# Recognizing a winged helix-turn-helix regulator

A surface that mixes exposed hydrocarbon, polar groups and positive charge poses a difficult problem: a partner must cover the nonpolar patches while replacing the hydrogen bonds lost as water leaves. The target here, a winged helix-turn-helix transcriptional regulator from Polaromonas sp., offered such a surface across its helices, strands and loops. All structures and outcomes below were computed, and none was measured.

Target sequence: MKESVHIPHVEKVNTRYLETLVGYNARRTALVIIDEFMQRMAVYGLRTVDFSVLSLITHNPGITSKQLCNALGIQAPNMVSMINTLVKRKLITRHPHPTDGRAMGLHLTSTGADMMHQAEKTAAELEIDKTSKLSKEERKTLLQLLKKIYK

The starting binder had 72 residues, forming three helices and a tail: GENMTIEEVLDRIYALNYRRNQAFRRFGLTEDDPEVQAIEAEIERLYDLQDALANTPEEIAKREARGEDLPF

Co-folded model of the target and the binder:
């Protein structure tokens, strides 16, 4: 004799409450953008966090690993290992800091600069593609509002 | 040392950077000088050691728990 099993089910999942939460919507938006970003950065052999490190070096020549740690919320063991990998790939170099004799500043090589010129162009194209449903004004407002929350 | 921590390895690299920069700035040495080459070889060895220590399962678990590999 077989006992019946009550299998609870929902025919249509209702997400209306979650959609009222800024954090839920921000996470869902980030996931859509991140998936595309990962695919496009793989062409350069870059993880998304590698792109962030290289972008900061591009725009802050001479940046130190300590400054990168603080800017990205990454601890020194991981940051130094990531930098070592990028140095071994010949994308960046370490140079003596002009005033702190113990510190090393990070700079792009010519190869790294050429790669980042293309990679940042790719990121700008992705930005357009994934936000195409927004007007220019809406995109500007969204960026402003997001920064208002976390800055 | 036989059992250097990641912090001790990084501190030693920092100190060796100082010695190399002093070799350039105060003593006018260049990358071709044997003393500079010896310092650079030791820094390279220490960076390799740091990579090994930073990529143990325990360290990988720590950075994953912190979300450090998440995107920009």
């Amino acid at each position: 004799m077989k006992e019946s099993v009550h299998i609870p089910h929902v025919e249509k999942v209702n997400t209306r409450y979650l959609e009222t939460l800024v954090g839920y919507n921000a996470r869902r938006t980030a996931l859509v953008i991140i998936d595309e970003f990962m695919q496009r950065m793989a062409v350069y052999g870059l993880r998304t966090v590698d792109f962030s490190v290289l972008s900061l070096i591009t725009h802050n020549p001479g940046i130190t690993s300590k400054q990168l740690c603080n800017a990205l919320g990454i601890q020194a063991p991981n940051m130094v290992s990531m930098i070592n990998t990028l140095v071994k790939r010949k994308l960046i170099t370490r140079h003596p800091h002009p005033t702190d004799g113990r510190a090393m500043g990070l700079h792009l090589t010519s190869t790294g600069a050429d790669m980042m010129h293309q990679a940042e162009k790719t990121a700008a194209e992705l930005e357009i593609d994934k936000t195409s449903k927004l007007s220019k004004e809406e995109r500007k407002t969204l960026l402003q509002l997001l920064k208002k929350i976390y800055k | 040392g036989e059992n250097m921590t990641i912090e001790e390895v990084l501190d030693r690299i920092y100190a060796l950077n100082y010695r190399r920069n002093q070799a350039f700035r105060r003593f006018g040495l260049t990358e071709d000088d044997p003393e500079v080459q010896a310092i650079e070889a030791e820094i390279e060895r220490l960076y390799d050691l740091q990579d090994a220590l930073a990529n143990t399962p325990e360290e990988i678990a720590k950075r994953e728990a912190r979300g450090e590999d998440l995107p920009f």

Each mutant was made from, and compared with, the best design so far, called the parent sequence.

## The helical core and the tail

The first mutant combined Leu10→Arg, Gln50→Asn, Arg66→His and Glu68→Arg. Leu10 and Gln50 had touched target Val80, and Gln50 had hydrogen-bonded to target Pro77 and Asn84. Arg66 and Glu68 had met target Gln75, with Glu68 also reaching target Ile74 and Asn78. Under these mutations, the predicted interface became much weaker. No reliable pose emerged; added positive charge may have suited this basic surface poorly, but no single mutation could be blamed.

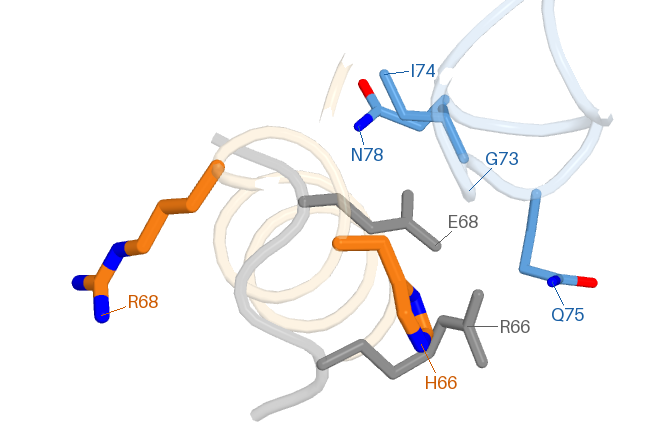
Glu68→Arg and Arg66→His overlaid on the parent pose near target Ile74, Gln75 and Asn78, with old side chains gray, new ones orange and target residues blue. The close-ups each come from a single predicted structure, whose polar contacts are dashed; some don't hold up in repeat predictions, and the text doesn't count them.

Pro71→Ala replaced a tail residue lying against target Ile34 and Thr48. It made for a better predicted binder and was carried forward. Ala71 touched target Val49 and Ile74, and its backbone hydrogen-bonded to target Ser52. Binder Asp69 gained a salt bridge to target Arg47, and binder Phe72 reached target Thr48. Removing the proline ring frees a backbone NH and relaxes the chain, which probably let the tail settle.

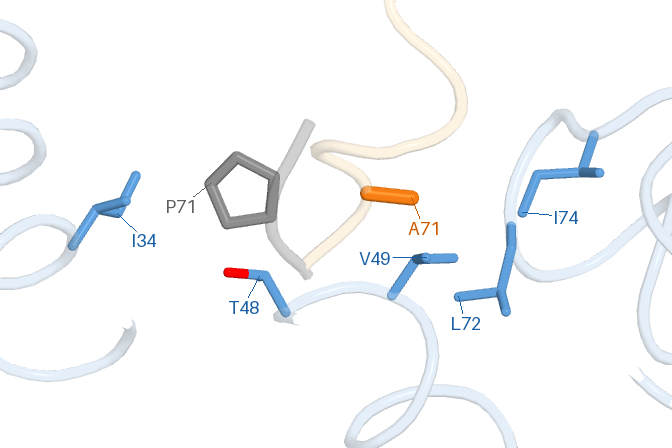
Pro71→Ala among target Ile34, Thr48, Val49 and Ile74.

Ile6→Leu altered a first-helix contact with target Pro77. Taken alone, it was predicted to bind far less tightly than the parent sequence. The complex could not be modelled with confidence, suggesting that isoleucine's branching mattered beyond its hydrophobicity.

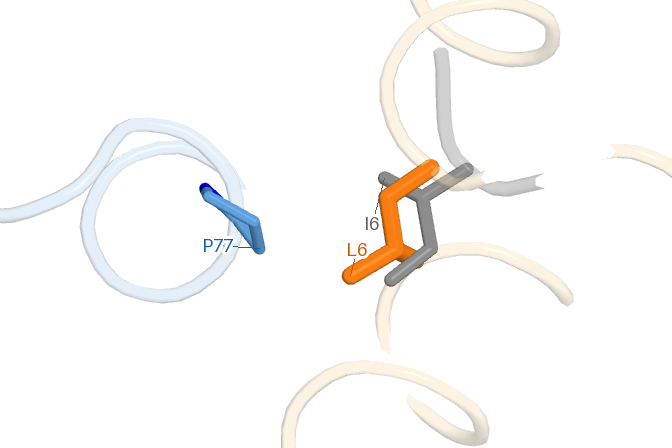
Ile6→Leu beside target Pro77.

Ala54→Val enlarged a second-helix residue that also rested on target Pro77. Predicted affinity decreased sharply. Valine kept that contact, while binder Arg66 lost a hydrogen bond to the backbone of target Gly73, a small change that hardly explained the drop.

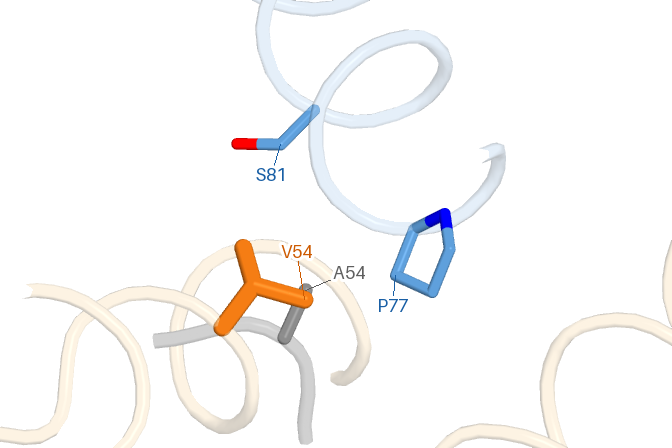
Ala54→Val near target Pro77 and Ser81.

Arg20→Lys, Gln50→Lys, Ala54→Ser and Glu59→Arg came together. Arg20 had grazed target Met104, and the other three had bordered target Pro77, Glu59 only faintly. This form of the binder was expected to grip far less tightly. It found no dependable placement, perhaps because charged and polar groups now crowded a nonpolar ring.

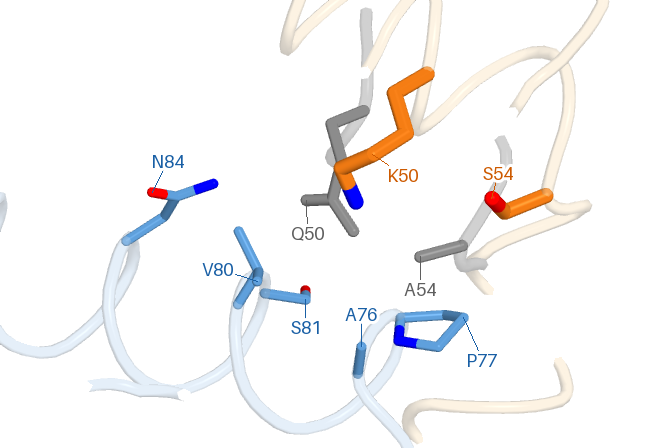
Gln50→Lys and Ala54→Ser overlaid on the parent pose near target Pro77, Val80 and Asn84.

The next mutant carried Phe24→Tyr, Ala54→Leu, Thr56→Ser and Ala71→Pro. Phe24 and Thr56 had lacked persistent contacts, Ala54 had touched target Pro77, and Ala71 had engaged target Val49, Ser52 and Ile74. The set likely made a much looser binder, by prediction. Its pose was uncertain; restoring proline presumably undid the earlier gain, though the other mutations may have contributed.

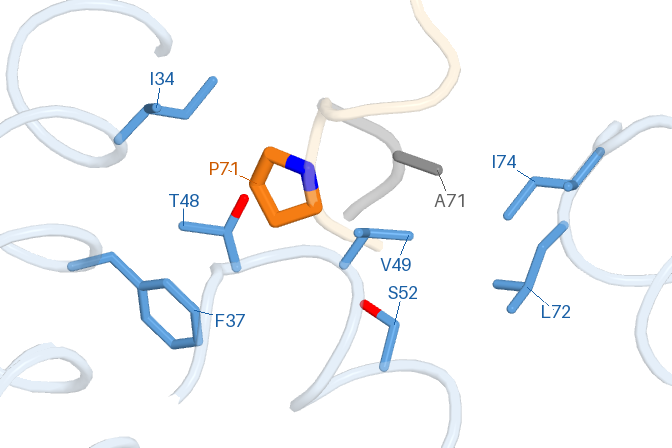
Ala71→Pro near target Val49, Ser52 and Ile74.

## The first helix and the target's wing

Tyr18→Glu exchanged a ring that had lain against target Gly101 and Arg102 in the wing, the loop between the target's strands. The modelled interface became weaker. Glutamate hydrogen-bonded to the target Gly101 backbone but approached target Asp100, while binder Asn17 and Tyr47 lost their packing on target Met104 and Val80, respectively. Repulsion and lost packing plausibly outweighed the new bond.

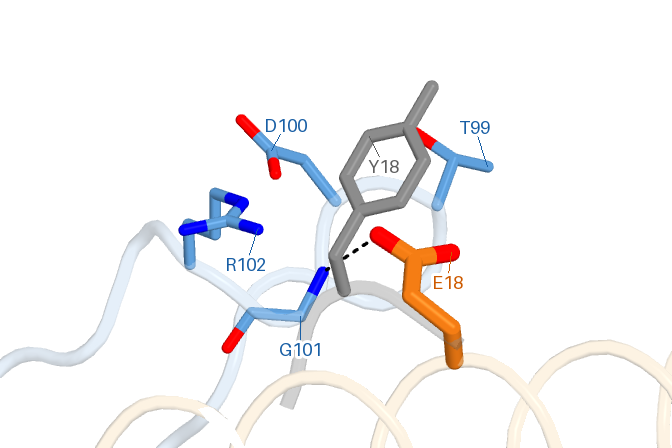
Tyr18→Glu beside target Asp100, Gly101 and Arg102.

Asn17→Gln lengthened an amide touching target Arg102 and Met104. It made for an essentially unchanged binder in the prediction and was not adopted. Glutamine retained only the Met104 contact, suggesting that the other mattered little here.

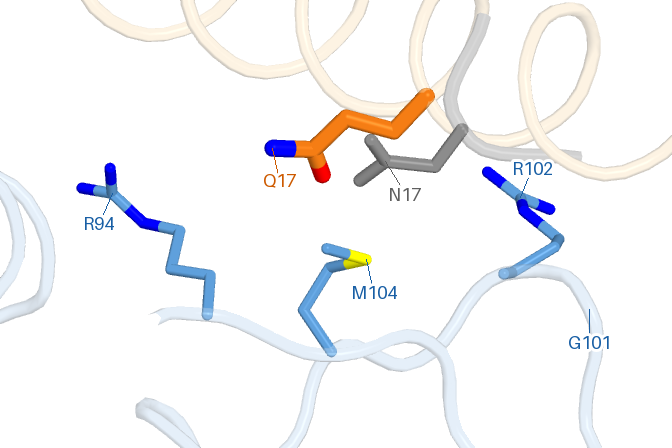
Asn17→Gln near target Arg102 and Met104.

## The tail and the polar contacts of the second helix

Arg20→Ile was paired with Phe72→Arg. Arg20 had brushed target Met104, while Phe72 had packed against target Phe37 and Thr48. The predictions indicated that this mutant might well bind far less tightly. No convincing pose remained. Exchanging an aromatic ring for a charge on a nonpolar patch was a plausible cause, although untested alone.

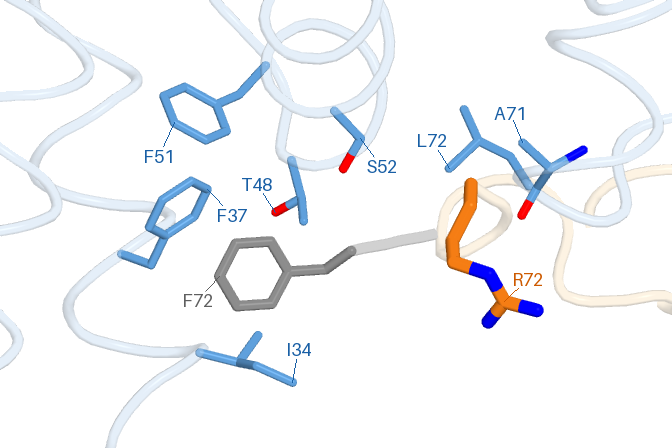
Phe72→Arg overlaid on the parent pose near target Ile34, Phe37 and Thr48.

Tyr47→Ile and Glu68→Tyr changed two well-connected residues. Tyr47 had covered target Val80, Asn84 and Arg94, hydrogen-bonding to the last; Glu68 had touched target Ile74 and bonded to target Gln75 and Asn78. Computed affinity fell steeply. The binder had no trustworthy orientation, possibly because neither replacement could reproduce the original hydrogen bonds.

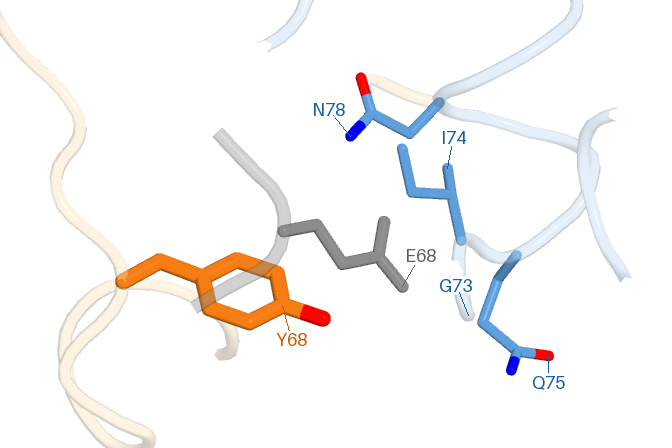
Glu68→Tyr overlaid on the parent pose near target Ile74, Gln75 and Asn78.

Asp69→Gln neutralized the partner of target Arg47. This form was predicted to grip much less tightly. Its placement was unresolved, and glutamine apparently offered nothing in exchange for the salt bridge.

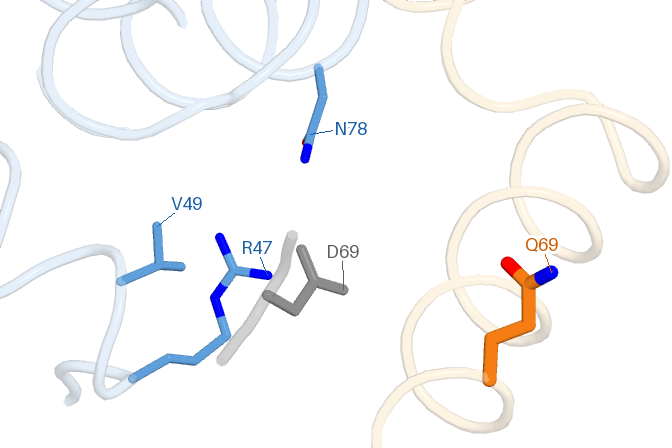
Asp69→Gln overlaid on the parent pose near target Arg47, Val49 and Asn78.

Another mutant joined Asn21→Arg, Asp51→Asn, Arg66→Thr and Asp69→Gln. Asn21 had met target Pro96 and Gly101, Asp51 target Asn84 and Lys88, Arg66 target Gly73 and Gln75, and Asp69 target Arg47. The likely result was a far looser modelled binder. No clear pose survived, and since Asp69→Gln had done as much alone, little could be inferred about its companions.

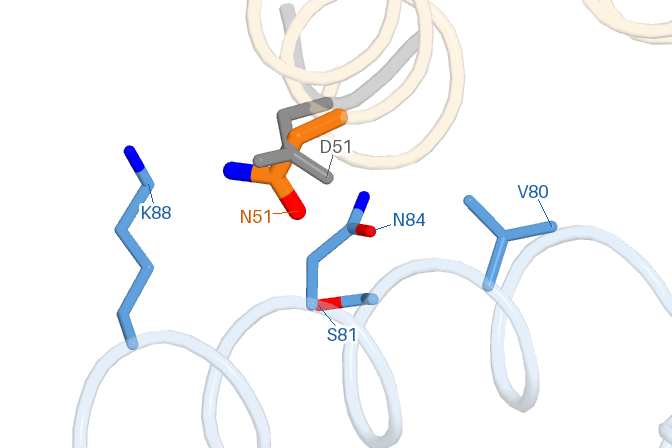
Asp51→Asn near target Ser81, Asn84 and Lys88.

Gln50→Asn and Asp51→Thr changed neighbours in the second helix. Gln50 had touched target Val80 and bonded to the target Pro77 backbone; Asp51 had bonded to target Asn84 and paired with target Lys88. The predicted interface became much stronger, and this mutant became the parent sequence. Asn50 kept its predecessor's contacts, while Thr51 kept the Asn84 bond without the salt bridge. Binder Leu10 gained target Ala76 and Pro77, and binder Asp48 bonded to target Asn84, although binder Arg66 again released target Gly73. The pair may have let the helices seat more closely.

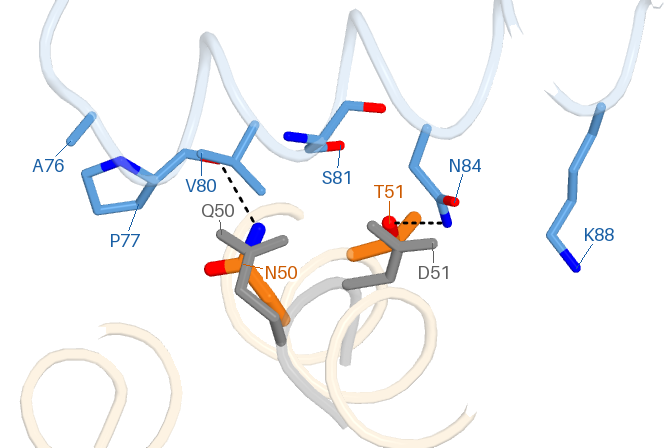
Gln50→Asn and Asp51→Thr facing target Pro77, Val80, Asn84 and Lys88.

Tyr14→Phe accompanied Phe72→Ser. Tyr14 had scarcely reached target Arg102, whereas Phe72 had contacted target Ile34, Phe37 and Thr48. The pair made for a far worse predicted binder. The pose was again indeterminate, consistent with a need for the terminal ring, though neither mutation was isolated.

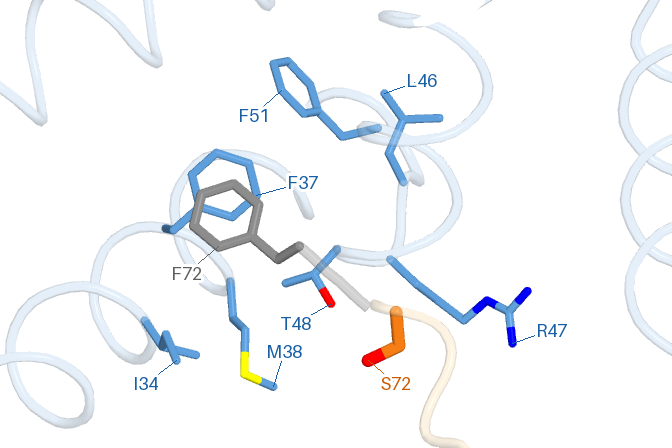
Phe72→Ser overlaid on the parent pose near target Ile34, Phe37 and Thr48.

## Around target Arg47 and the wing

Asp69→Tyr put an aromatic ring in place of the carboxylate paired with target Arg47. Taken alone, it was expected to bind far less tightly. The binder shifted, and Tyr69 found no lasting partner. Binder Asn21 lost its bond to target Gly101, binder Glu68 left target Ile74, and binder Arg63 moved away from the like charge of target Arg47. In this background, the ring evidently could not replace the salt bridge.

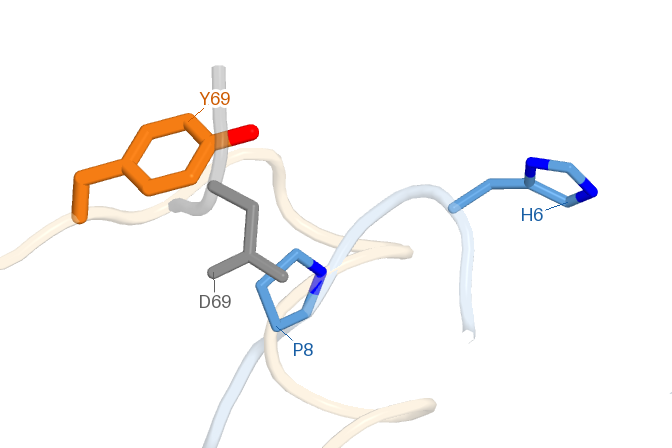
Asp69→Tyr near target His6 and Pro8, with the parent binder overlaid on the new pose.

Arg20→Ala, Ala54→Val, Arg63→Ala and Asp69→Tyr were then combined. Arg20 had touched target Met104, Ala54 target Pro77, and Asp69 target Arg47; Arg63 had rested on target Asn78, close to Arg47. Predicted affinity increased, and all four were carried forward. Tyr69 now packed against target Arg47, Asn78 and Met82, Val54 remained on target Pro77, Ala63 barely reached Asn78, and Ala20 lost contact. Binder Glu44 gained target Lys88 and binder Asn21 packed on target Gly101, while binder Asn50 left target Val80. Trimming Arg63 may have relieved repulsion and made room for tyrosine. No mutation could take sole credit, but two that had fared badly alone were accommodated in this setting.

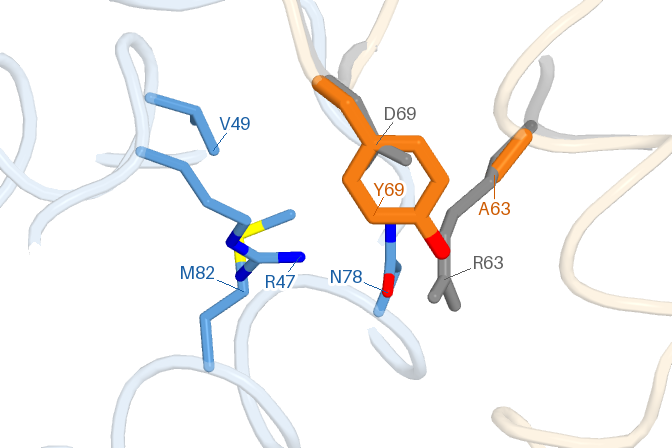
Asp69→Tyr and Arg63→Ala around target Arg47, Asn78 and Met82.

Arg25→Glu reversed the charge of a residue hydrogen-bonded to the backbone of target His97 and Pro98. This form was predicted to grip about as tightly and was not kept. Glu25 made no stable contact and binder Asn21 stopped packing on target Gly101, so these peripheral interactions appeared dispensable.

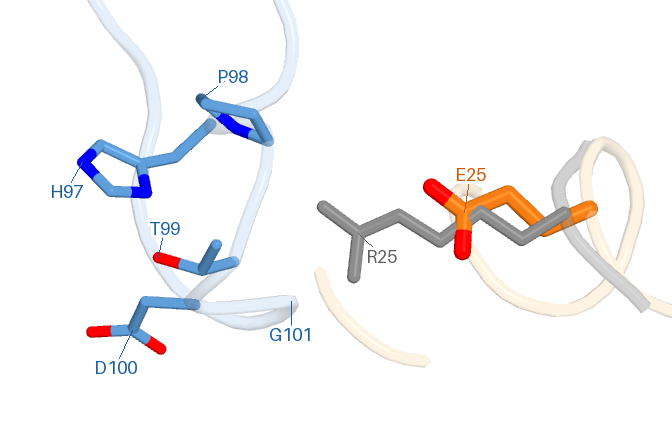
Arg25→Glu beside target His97, Pro98 and Gly101.

Asn21→Phe, Tyr47→Thr, Asp48→Gln and Tyr69→Ile spanned the interface. Asn21 had engaged target Pro96 and Gly101; Tyr47, target Val80, Asn84 and Arg94; Asp48, target Asn84 and Lys88; and Tyr69, target Arg47, Asn78 and Met82. The modelled binder was likely far looser. Phe21 retained only packing on Gly101, Thr47 only Asn84, and Gln48 faint contacts, while Ile69 made just a backbone bond to target Val49. Binder Asn17 and Arg25 also lost target Met104 and His97, respectively. The penalty was probably cumulative.

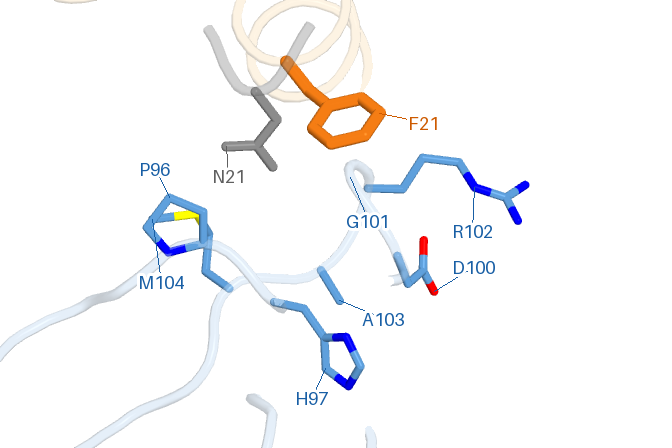
Asn21→Phe near target Pro96, Gly101 and Met104.

## The interface as a whole

The best design carried Arg20→Ala, Gln50→Asn, Asp51→Thr, Ala54→Val, Arg63→Ala, Asp69→Tyr and Pro71→Ala. Its interface was confidently modelled, and it was predicted to bind far better than the starting design.

Final sequence: GENMTIEEVLDRIYALNYRANQAFRRFGLTEDDPEVQAIEAEIERLYDLNTALVNTPEEIAKAEARGEYLAF

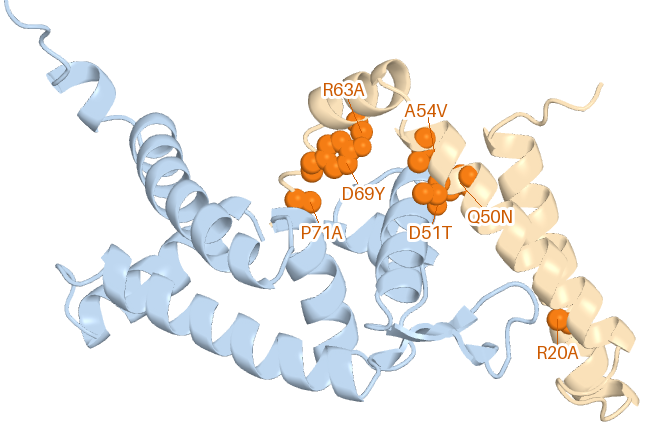
The final complex, with the target pale blue, the binder pale orange and side chains that differ from the start as orange spheres.

The predictions favored nonpolar cover for target Pro77 and Val80, supplied by binder Ile6, Leu10, Val54 and Tyr47, with Tyr47 also bonding to target Arg94. They favored compact polar residues at binder positions 50 and 51, facing the target's Pro77 backbone and Asn84, and retained acids at 44 and 48 opposite target Lys88. Along the wing, binder Tyr18 and Asn21 supplied packing and a backbone bond, while positions 17 and 25 tolerated the changes tried.

In the binder's tail, the favored arrangement was a hydrogen-bonding Glu68, alanine at 71 and an aromatic ring at 72 against target Phe37. Target Arg47 was served by aspartate at binder position 69, or by tyrosine in a combination that included alanine at 63. Best avoided were leucine at binder position 6, an acid at 18 near target Asp100, glutamine at 69 and proline at 71, along with added bulk at 54 or 69 without regard to the surrounding residues.